Biochemist: How does a nanobody grip a surface crowded with arginine and lysine, yet interrupted by nonpolar side chains? That is the problem at this site on an archaeal CggR N-terminal DNA binding domain-containing protein.

The target sequence is MTENRDPVGSLSEDVELLERHISILKTVRENQPVGLIRLSEMTGIPKHRVRYSLKLLEQQGIIHATPDGATVTDRYDGFMNEISRYIDDLAGKIEELRKLL

The starting nanobody is QVQLQESGGGLVQAGGSLRLSCAASGSSFSIFDMDWDRQAPGKQRELVATIFSESFEEYADSVKGRFTISRDNAKNTVYLQMNSLKPEDTAVYYCNALENKKGDQEEDYWGQGTQVTVSS

Modelled complex:
């Protein structure tokens, strides 16, 4: 198994993970209550990755588990706004980095 | 690090019930996500039921309303209660324990399987 020791590989993996969290979270918002199997089908994301996102989002209080599946909490809007700000800041930093090349 | 042993399979008439058990040995049972999968002859293994957090459990559409997954962390055991069994439920049933690590990494452990045969 190839370990990721490349200076840029770790950043790409983190961005992909964030993309999955956002995709799953928005799908929950639009289809709630919704469970693992349906989420995996709707997003095309493998079940084990969906499980990881659901557990993390529940741990952070952004979603809530019910007997019928996941639902978002009142923290959803604030979290999505925070993510939008982080993405805007990151885009600015990436543009500055390109200028150095 | 975790060993799994399924039990409770057998031959049963359609409409009957079985309760499968999966006993785990090793440390840290409570941190694992627990699945029941099944594989019928000539078919791909499919997820039947999962219990993957303190609050999340979910079932394949084909078994919803008939099967119930549960866990007893004090006994290091997960159960599958199977009611209203149909011939199409005939398969080898596997217990699966998953420890998700960051993101795309997971370690999983499988039992040897237990045969369930439902006659018409």
């Amino acid at each position: 198994m190839t370990e990721n020791r490349d200076p840029v590989g770790s950043l790409s993996e983190d961005v992909e993970l964030l993309e999955r969290h956002i995709s799953i979270l928005k799908t929950v918002r639009e289809n709630q209550p919704v469970g693992l199997i349906r989420l995996s089908e709707m997003t095309g994301i493998p079940k084990h990755r969906v499980r990881y996102s659901l557990k993390l989002l529940e741990q952070q209080g952004i979603i809530h588990a019910t007997p019928d599946g996941a639902t978002v909490t009142d923290r959803y809007d604030g979290f999505m706004n925070e993510i939008s700000r982080y993405i805007d800041d990151l885009a600015g930093k990436i543009e500055e980095l390109r200028k150095l090349l | 690090q975790v060993q799994l042993q399924e039990s409770g399979g057998g031959l049963v008439q359609a409409g009957g019930s079985l309760r499968l058990s999966c006993a785990a040995s090793g440390s840290s049972f409570s941190i694992f996500d627990m699945d029941w999968d099944r594989q019928a002859p000539g078919k791909q293994r499919e997820l039947v039921a999962t219990i993957f957090s303190e609050s999340f459990e979910e079932y394949a559409d084909s078994v919803k309303g008939r099967f119930t997954i549960s866990r007893d962390n004090a006994k290091n055991t997960v159960y599958l209660q199977m009611n209203s069994l149909k011939p199409e439920d005939t398969a080898v049933y596997y217990c699966n324990a998953l420890e998700n690590k960051k993101g795309d990494q997971e370690e999983d452990y499988w039992g040897q399987g237990t045969q369930v045969t439902v006659s018409s």

Numbering runs sequentially along each chain, without an antibody scheme. Where do the two meet?

Structural biologist: Mostly along the target's helices. In the binder's CDR1, D33 and D35 form salt bridges with target K55 and R51, respectively. In CDR2, F52 lies against target L36, R51, L54 and K55, while framework L47 meets target I37 and K47. CDR3 contributes D104, paired with target R20 and R49, and E106, beside target H48. Every structure here is computed, and every verdict on binding comes from a predicted score for the interface.

Biochemist: What happens with S53G, F56I and E58D, all in the binder's CDR2?

Structural biologist: The modelled interface improves greatly, and this design becomes the baseline. Binder I56 keeps the phenylalanine's contacts with target L54 and E58 but loses A65 and A70. Binder D58, like the longer glutamate, sits against target G35 and hydrogen-bonds to the backbone of L36 and I37. Binder position 53 remains peripheral, but neighbouring E54 and S55 gain backbone hydrogen bonds to target E58. The loop may settle better, though no single replacement can be credited.

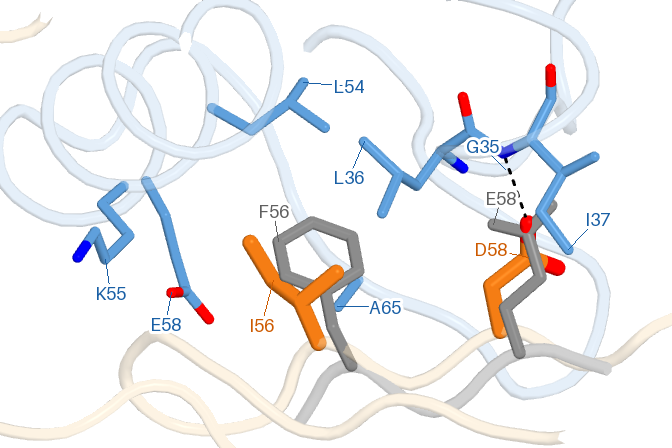
Binder E58D and F56I, with old side chains gray, new ones orange, and target residues including L36, I37, L54 and E58 blue. The close-ups each come from a single predicted structure, whose polar contacts are dashed; a bond that most other predictions lack is treated as absent in the text.

Biochemist: And F52T in CDR2, with G103A and D104T in CDR3?

Structural biologist: Predicted binding is sharply reduced, and no reliable pose emerges. Threonine is much smaller than the binder's F52 ring, and at 104 it cannot supply a charge for target R20 and R49. Either loss could matter, as could restricting the glycine.

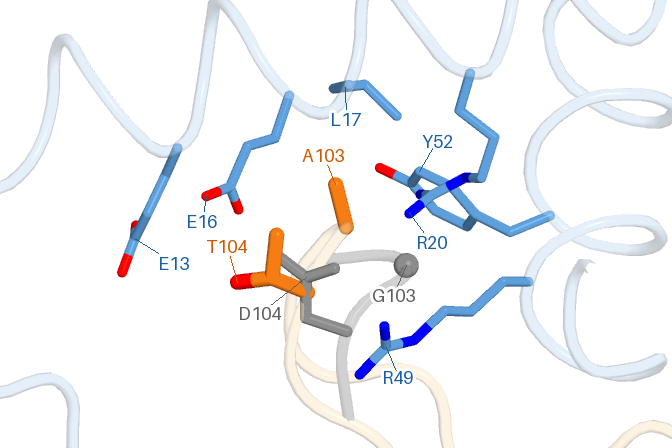
Binder G103A and D104T near target L17, R20, R49 and Y52.

Biochemist: What about I56S in CDR2, with G103D and E106Y in CDR3?

Structural biologist: That design is inferior by the score. Binder D103 gains a salt bridge to target R20 and touches L17, and binder Y106 still meets target H48. However, binder S56 gives up the packing against target L54, and the backbone bonds from binder E54 and S55 to target E58 disappear. The CDR2 losses plausibly outweigh the new charge pair.

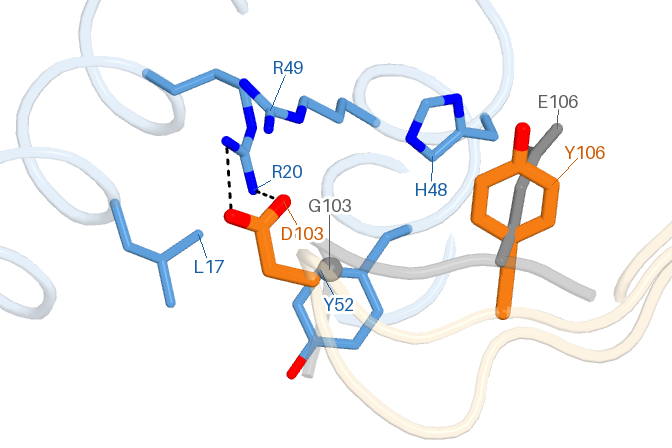
Binder G103D and E106Y with target L17, R20, H48, R49 and Y52.

Biochemist: How does K102T fare alone, in CDR3?

Structural biologist: It is expected to hurt. Lysine and threonine both merely graze target Y52. Over in CDR2, binder S55 loses its hydrogen bonds to target E58, but the local contacts do not explain why.

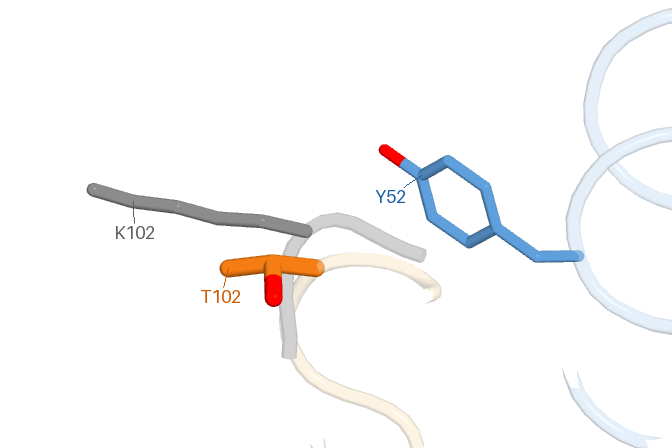
Binder K102T beside target Y52.

Biochemist: Suppose D35Q in CDR1 comes with D58V and Y59M in CDR2.

Structural biologist: The modelled interface deteriorates badly, leaving the binder's placement uncertain. Glutamine removes the charge that pairs with target R51, and valine has no side-chain acceptor for the backbone of target L36 and I37. Binder Y59 only brushes target I37 in the baseline, so I suspect the aspartate losses, without being able to separate them.

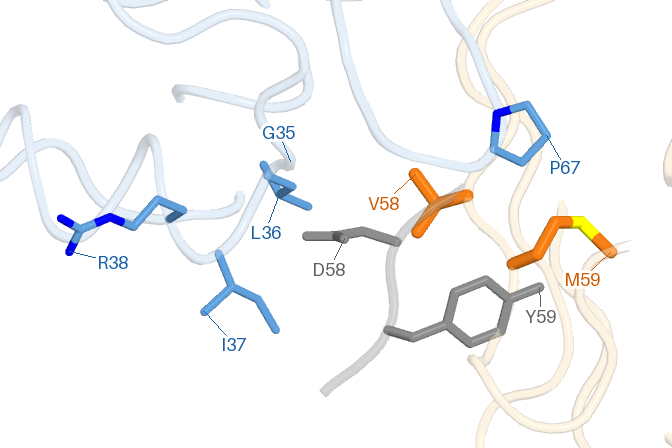
Binder D58V and Y59M near target G35, L36, I37 and R38.

Biochemist: What does G103E do in CDR3?

Structural biologist: Predicted binding is essentially unchanged, so the baseline keeps glycine. Binder E103 reaches target L17 and Y52 and forms salt bridges with R20 and R49, while binder D104 loses its bridge to R20. The neighbouring acids appear to compete for a partner, so the added contacts need not bring a net gain.

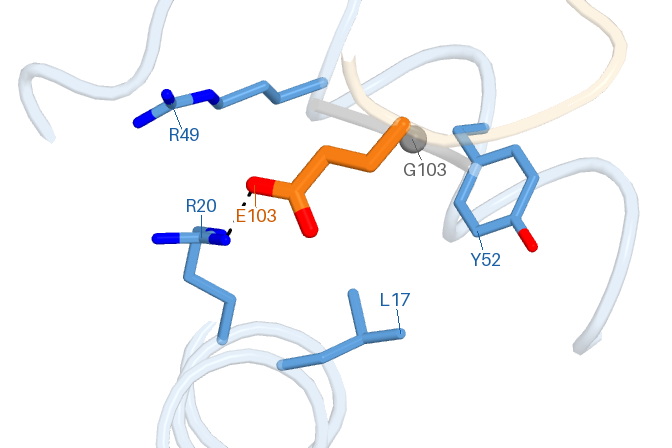
Binder G103E among target L17, R20, R49 and Y52.

Biochemist: And G53R in CDR2?

Structural biologist: By the score it is far inferior, with no dependable docking. Binder G53 has only glancing contact with target K55 and E58. Arginine might in principle pair with that glutamate, but it could also crowd the loop or repel the lysine. Sparse contact does not guarantee room for a large side chain.

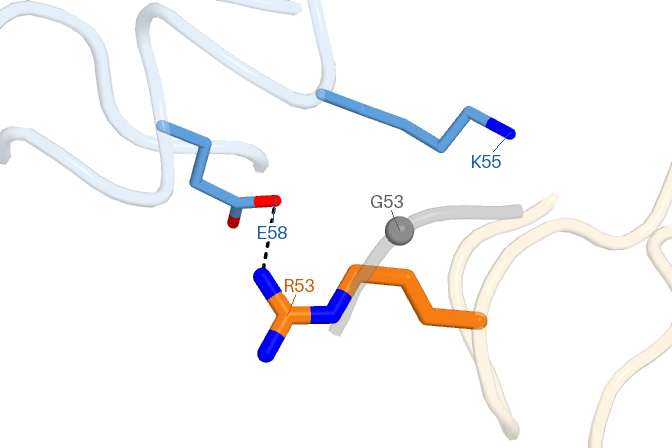
Binder G53R near target K55 and E58.

Biochemist: What comes of D33H in CDR1?

Structural biologist: Predicted binding is greatly reduced, and the pose is unresolved. Binder D33 nestles against target R51 and K55, forming a salt bridge with the lysine. Histidine is bulkier and usually neutral, probably a poor match for those positive neighbours.

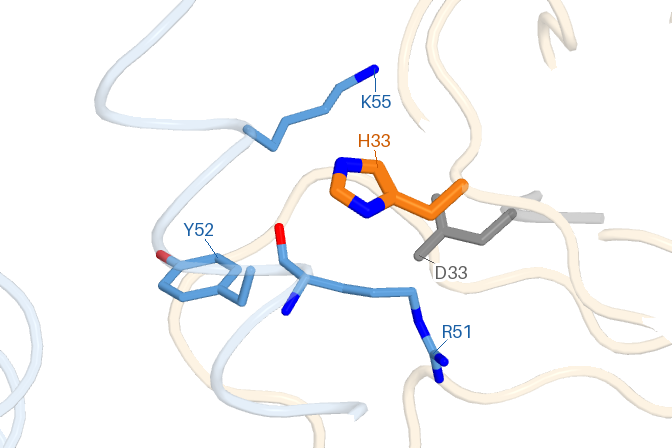
Binder D33H with target R51, Y52 and K55.

Biochemist: Take F52S in CDR2, plus K101R and K102T in CDR3.

Structural biologist: The combination is expected to hurt severely, and it yields no trustworthy pose. Binder K101 has no persistent target contact, and K102 has little. Serine at binder 52 removes a ring that covers target L36, L54 and the aliphatic stems of R51 and K55. That is a likely cost, although K102T is unfavourable by itself.

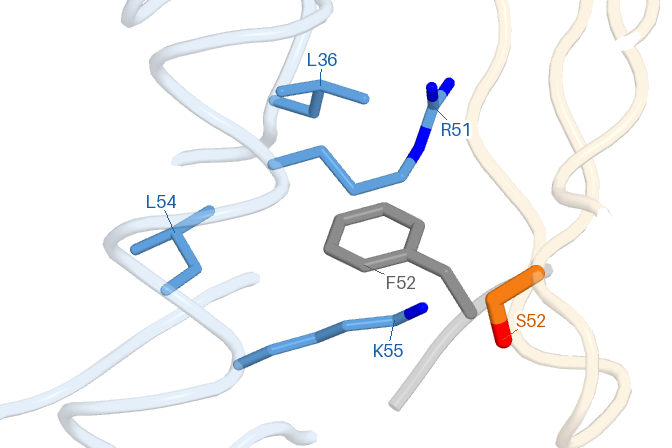
Binder F52S facing target L36, R51, L54 and K55.

Biochemist: How about D35Q in CDR1 with F52A and D58N in CDR2?

Structural biologist: The modelled interface deteriorates steeply, and the new contacts cannot be read with confidence. The binder gives up both a charge and a ring next to target R51. Asparagine at binder 58 could still hydrogen-bond to the target backbone, but this combination cannot tell us whether it is tolerated.

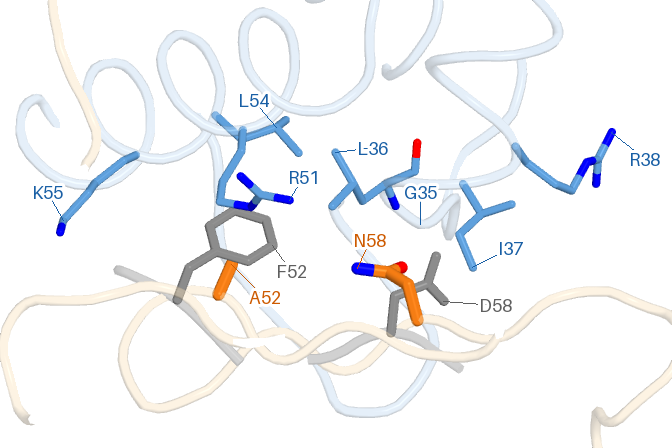
Binder D58N and F52A with target L36, I37, R51, L54 and K55.

Biochemist: What does D33Q give in CDR1?

Structural biologist: A far inferior design by the score, lacking a settled pose. Glutamine can hydrogen-bond, but it is longer than aspartate and cannot form the salt bridge with target K55. Together with the histidine result, this suggests that the position needs a short, negatively charged side chain.

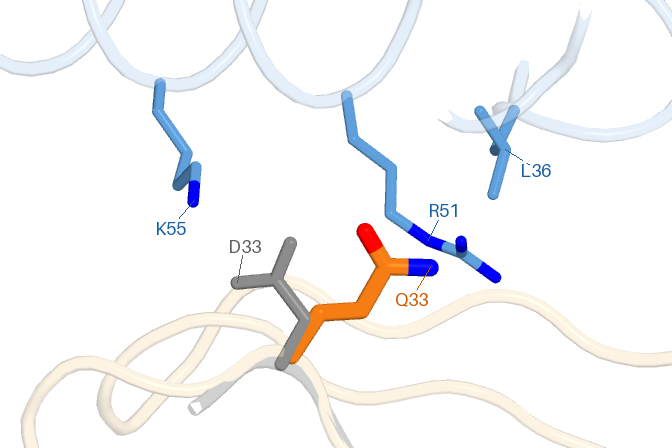
Binder D33Q, laid onto the earlier design's pose, near target L36, R51 and K55.

Biochemist: And I56L in CDR2?

Structural biologist: Predicted binding is improved, and the leucine joins the baseline. Binder L56 keeps the contacts with target L54 and E58 and adds A65, on a strand. Leucine has the same size as isoleucine but branches farther from the backbone, which may fit this patch better. The original phenylalanine also reaches target A65, so shape probably matters as well as reach.

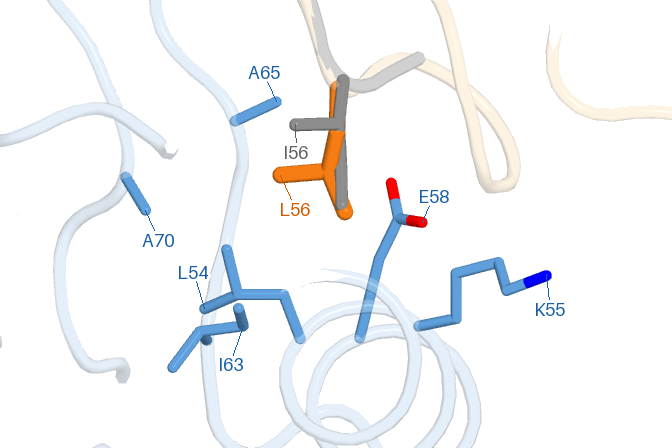
Binder I56L with target L54, E58, A65 and A70.

Biochemist: How does K102T in CDR3 behave on this baseline?

Structural biologist: The modelled interface deteriorates here too. Binder K102 has no lasting target contact, and threonine only skims target Y52, so direct contacts offer no explanation. An effect on loop shape is possible.

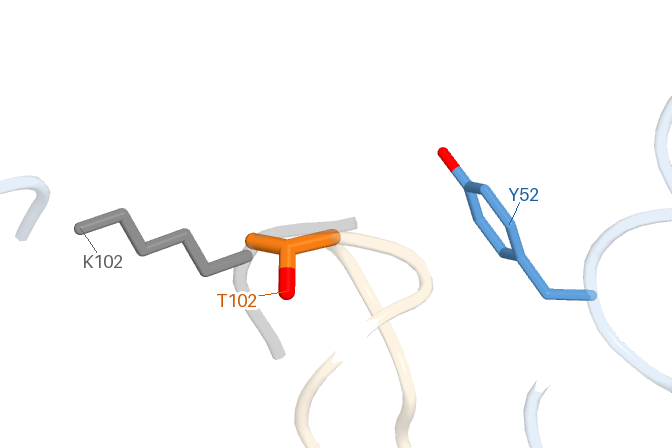
Binder K102T next to target Y52.

Biochemist: What about D104V, also in CDR3?

Structural biologist: It is expected to hurt. Binder D104 rests against target R49 and forms salt bridges with both R20 and R49, whereas valine makes no consistent contact. The arginines appear to need a charged partner, which nonpolar bulk cannot provide.

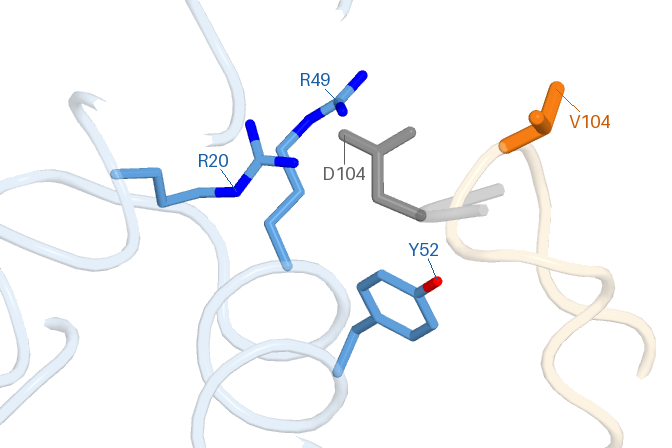
Binder D104V near target R20, R49 and Y52.

Biochemist: Consider N100I, K102T and G103E together in CDR3.

Structural biologist: Predicted binding is strongly reduced. Binder N100 hydrogen-bonds to target K55; I100 does so through its backbone and leans on target R51 and Y52. Binder T102 grazes target Y52, and E103 pairs with target R20. But the pose shifts: binder T50 gains target L36 and I37, binder F52 trades target L36 for A65, and binder D33 loses its bridge to target K55. The new contacts seem to come at the expense of established ones.

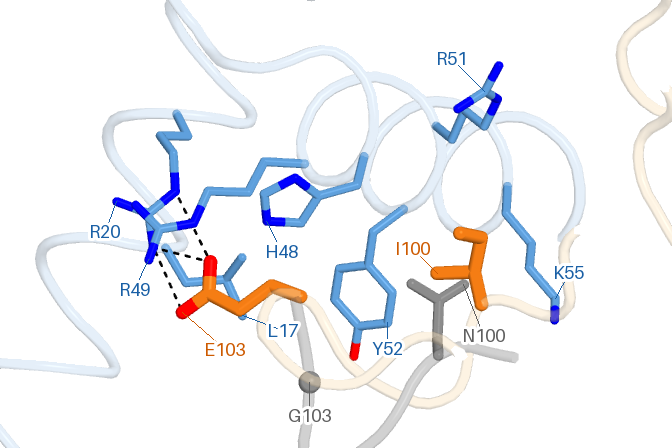
Binder N100I and G103E with target R20, R51, Y52 and K55.

Biochemist: What follows from S55G in CDR2, with G103P and D104R in CDR3?

Structural biologist: The design is much inferior by the score, and no convincing pose is found. Glycine removes the binder S55 hydroxyl that bonds to target E58, proline constrains CDR3, and arginine puts a positive charge where the baseline faces target R20 and R49. Repulsion is plausible, but any of these could contribute.

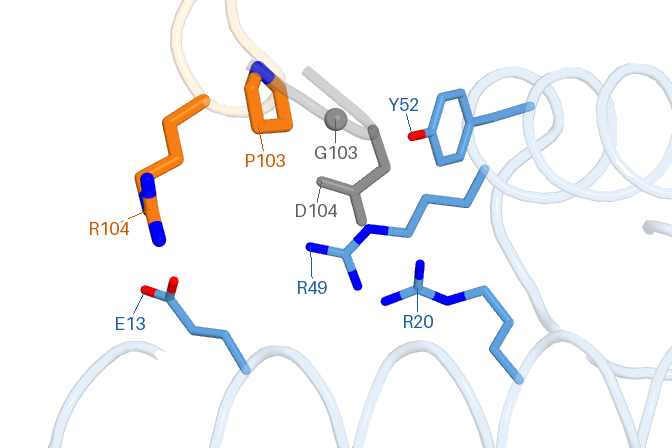
Binder D104R and G103P, laid onto the earlier design's pose, near target R20, R49 and Y52.

Biochemist: And D35L, F52Y and D104A, one in each CDR?

Structural biologist: The modelled interface deteriorates markedly. Binder Y52 keeps the phenylalanine's partners, target L36, R51, L54 and K55. Binder L35, however, scarcely meets target R51, and binder A104 only brushes target H48. Their lost salt bridges are the likelier cause, though the tyrosine hydroxyl may carry its own cost.

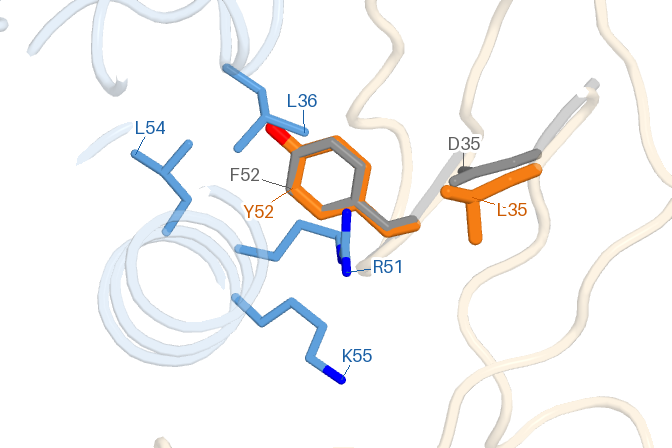
Binder F52Y and D35L with target L36, R51, L54 and K55.

Biochemist: What of D33N in CDR1, L56Y in CDR2 and N100K in CDR3?

Structural biologist: Together they are expected to hurt greatly, and the binder cannot be placed reliably. Asparagine keeps aspartate's size but loses the charge facing target K55, while binder K100 brings a positive charge toward that same lysine. Tyrosine may also fit the leucine's patch poorly. Their shares remain unknown.

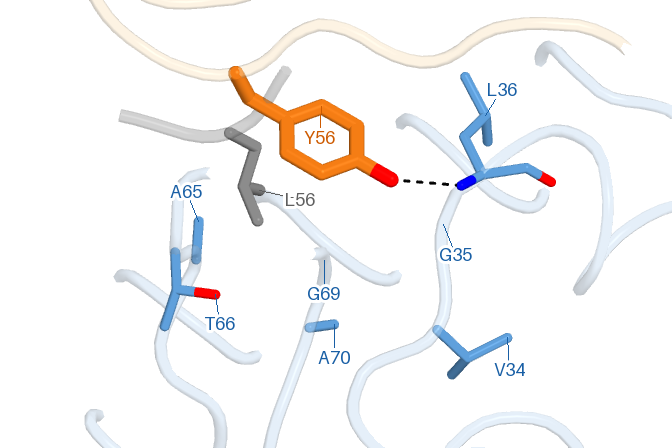
Binder L56Y near target G35, L36, A65 and A70.

Biochemist: Which design is best overall?

Structural biologist: The one carrying S53G, F56L and E58D relative to the start. It is far superior to the starting nanobody by the score, although its predicted interface is only moderately confident and real binding is unknown.

Its sequence is QVQLQESGGGLVQAGGSLRLSCAASGSSFSIFDMDWDRQAPGKQRELVATIFGESLEDYADSVKGRFTISRDNAKNTVYLQMNSLKPEDTAVYYCNALENKKGDQEEDYWGQGTQVTVSS

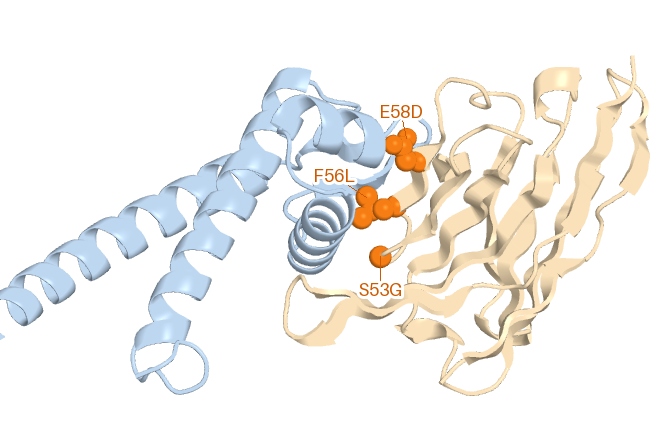
The final complex, with the target pale blue, the binder pale orange, and side chains that differ from the start shown as orange spheres.

Biochemist: So what does this target want from a binder?

Structural biologist: The predictions favor acids placed against its basic residues: binder D33 for target K55, D104 for target R20 and R49, and probably D35 for target R51, though that position never changes alone. They also favor a CDR2 with an aromatic ring at 52, leucine at 56 against target L54 and A65, and aspartate at 58 against the backbone of target L36 and I37. Of those three, only leucine's advantage over isoleucine is isolated. The best design also has glycine at binder 53, hydrogen bonds from binder E54 and S55 to target E58, and one from binder N100 to target K55.

The predictions argue against neutralizing the acids at binder 33 and 104, putting arginine at 53, or exchanging K102 for threonine. Designs that shrink the ring at binder 52 also fare poorly, always alongside other replacements. An extra acid at binder 103 offers no predicted gain, so the placement of each charge appears to matter more than the total.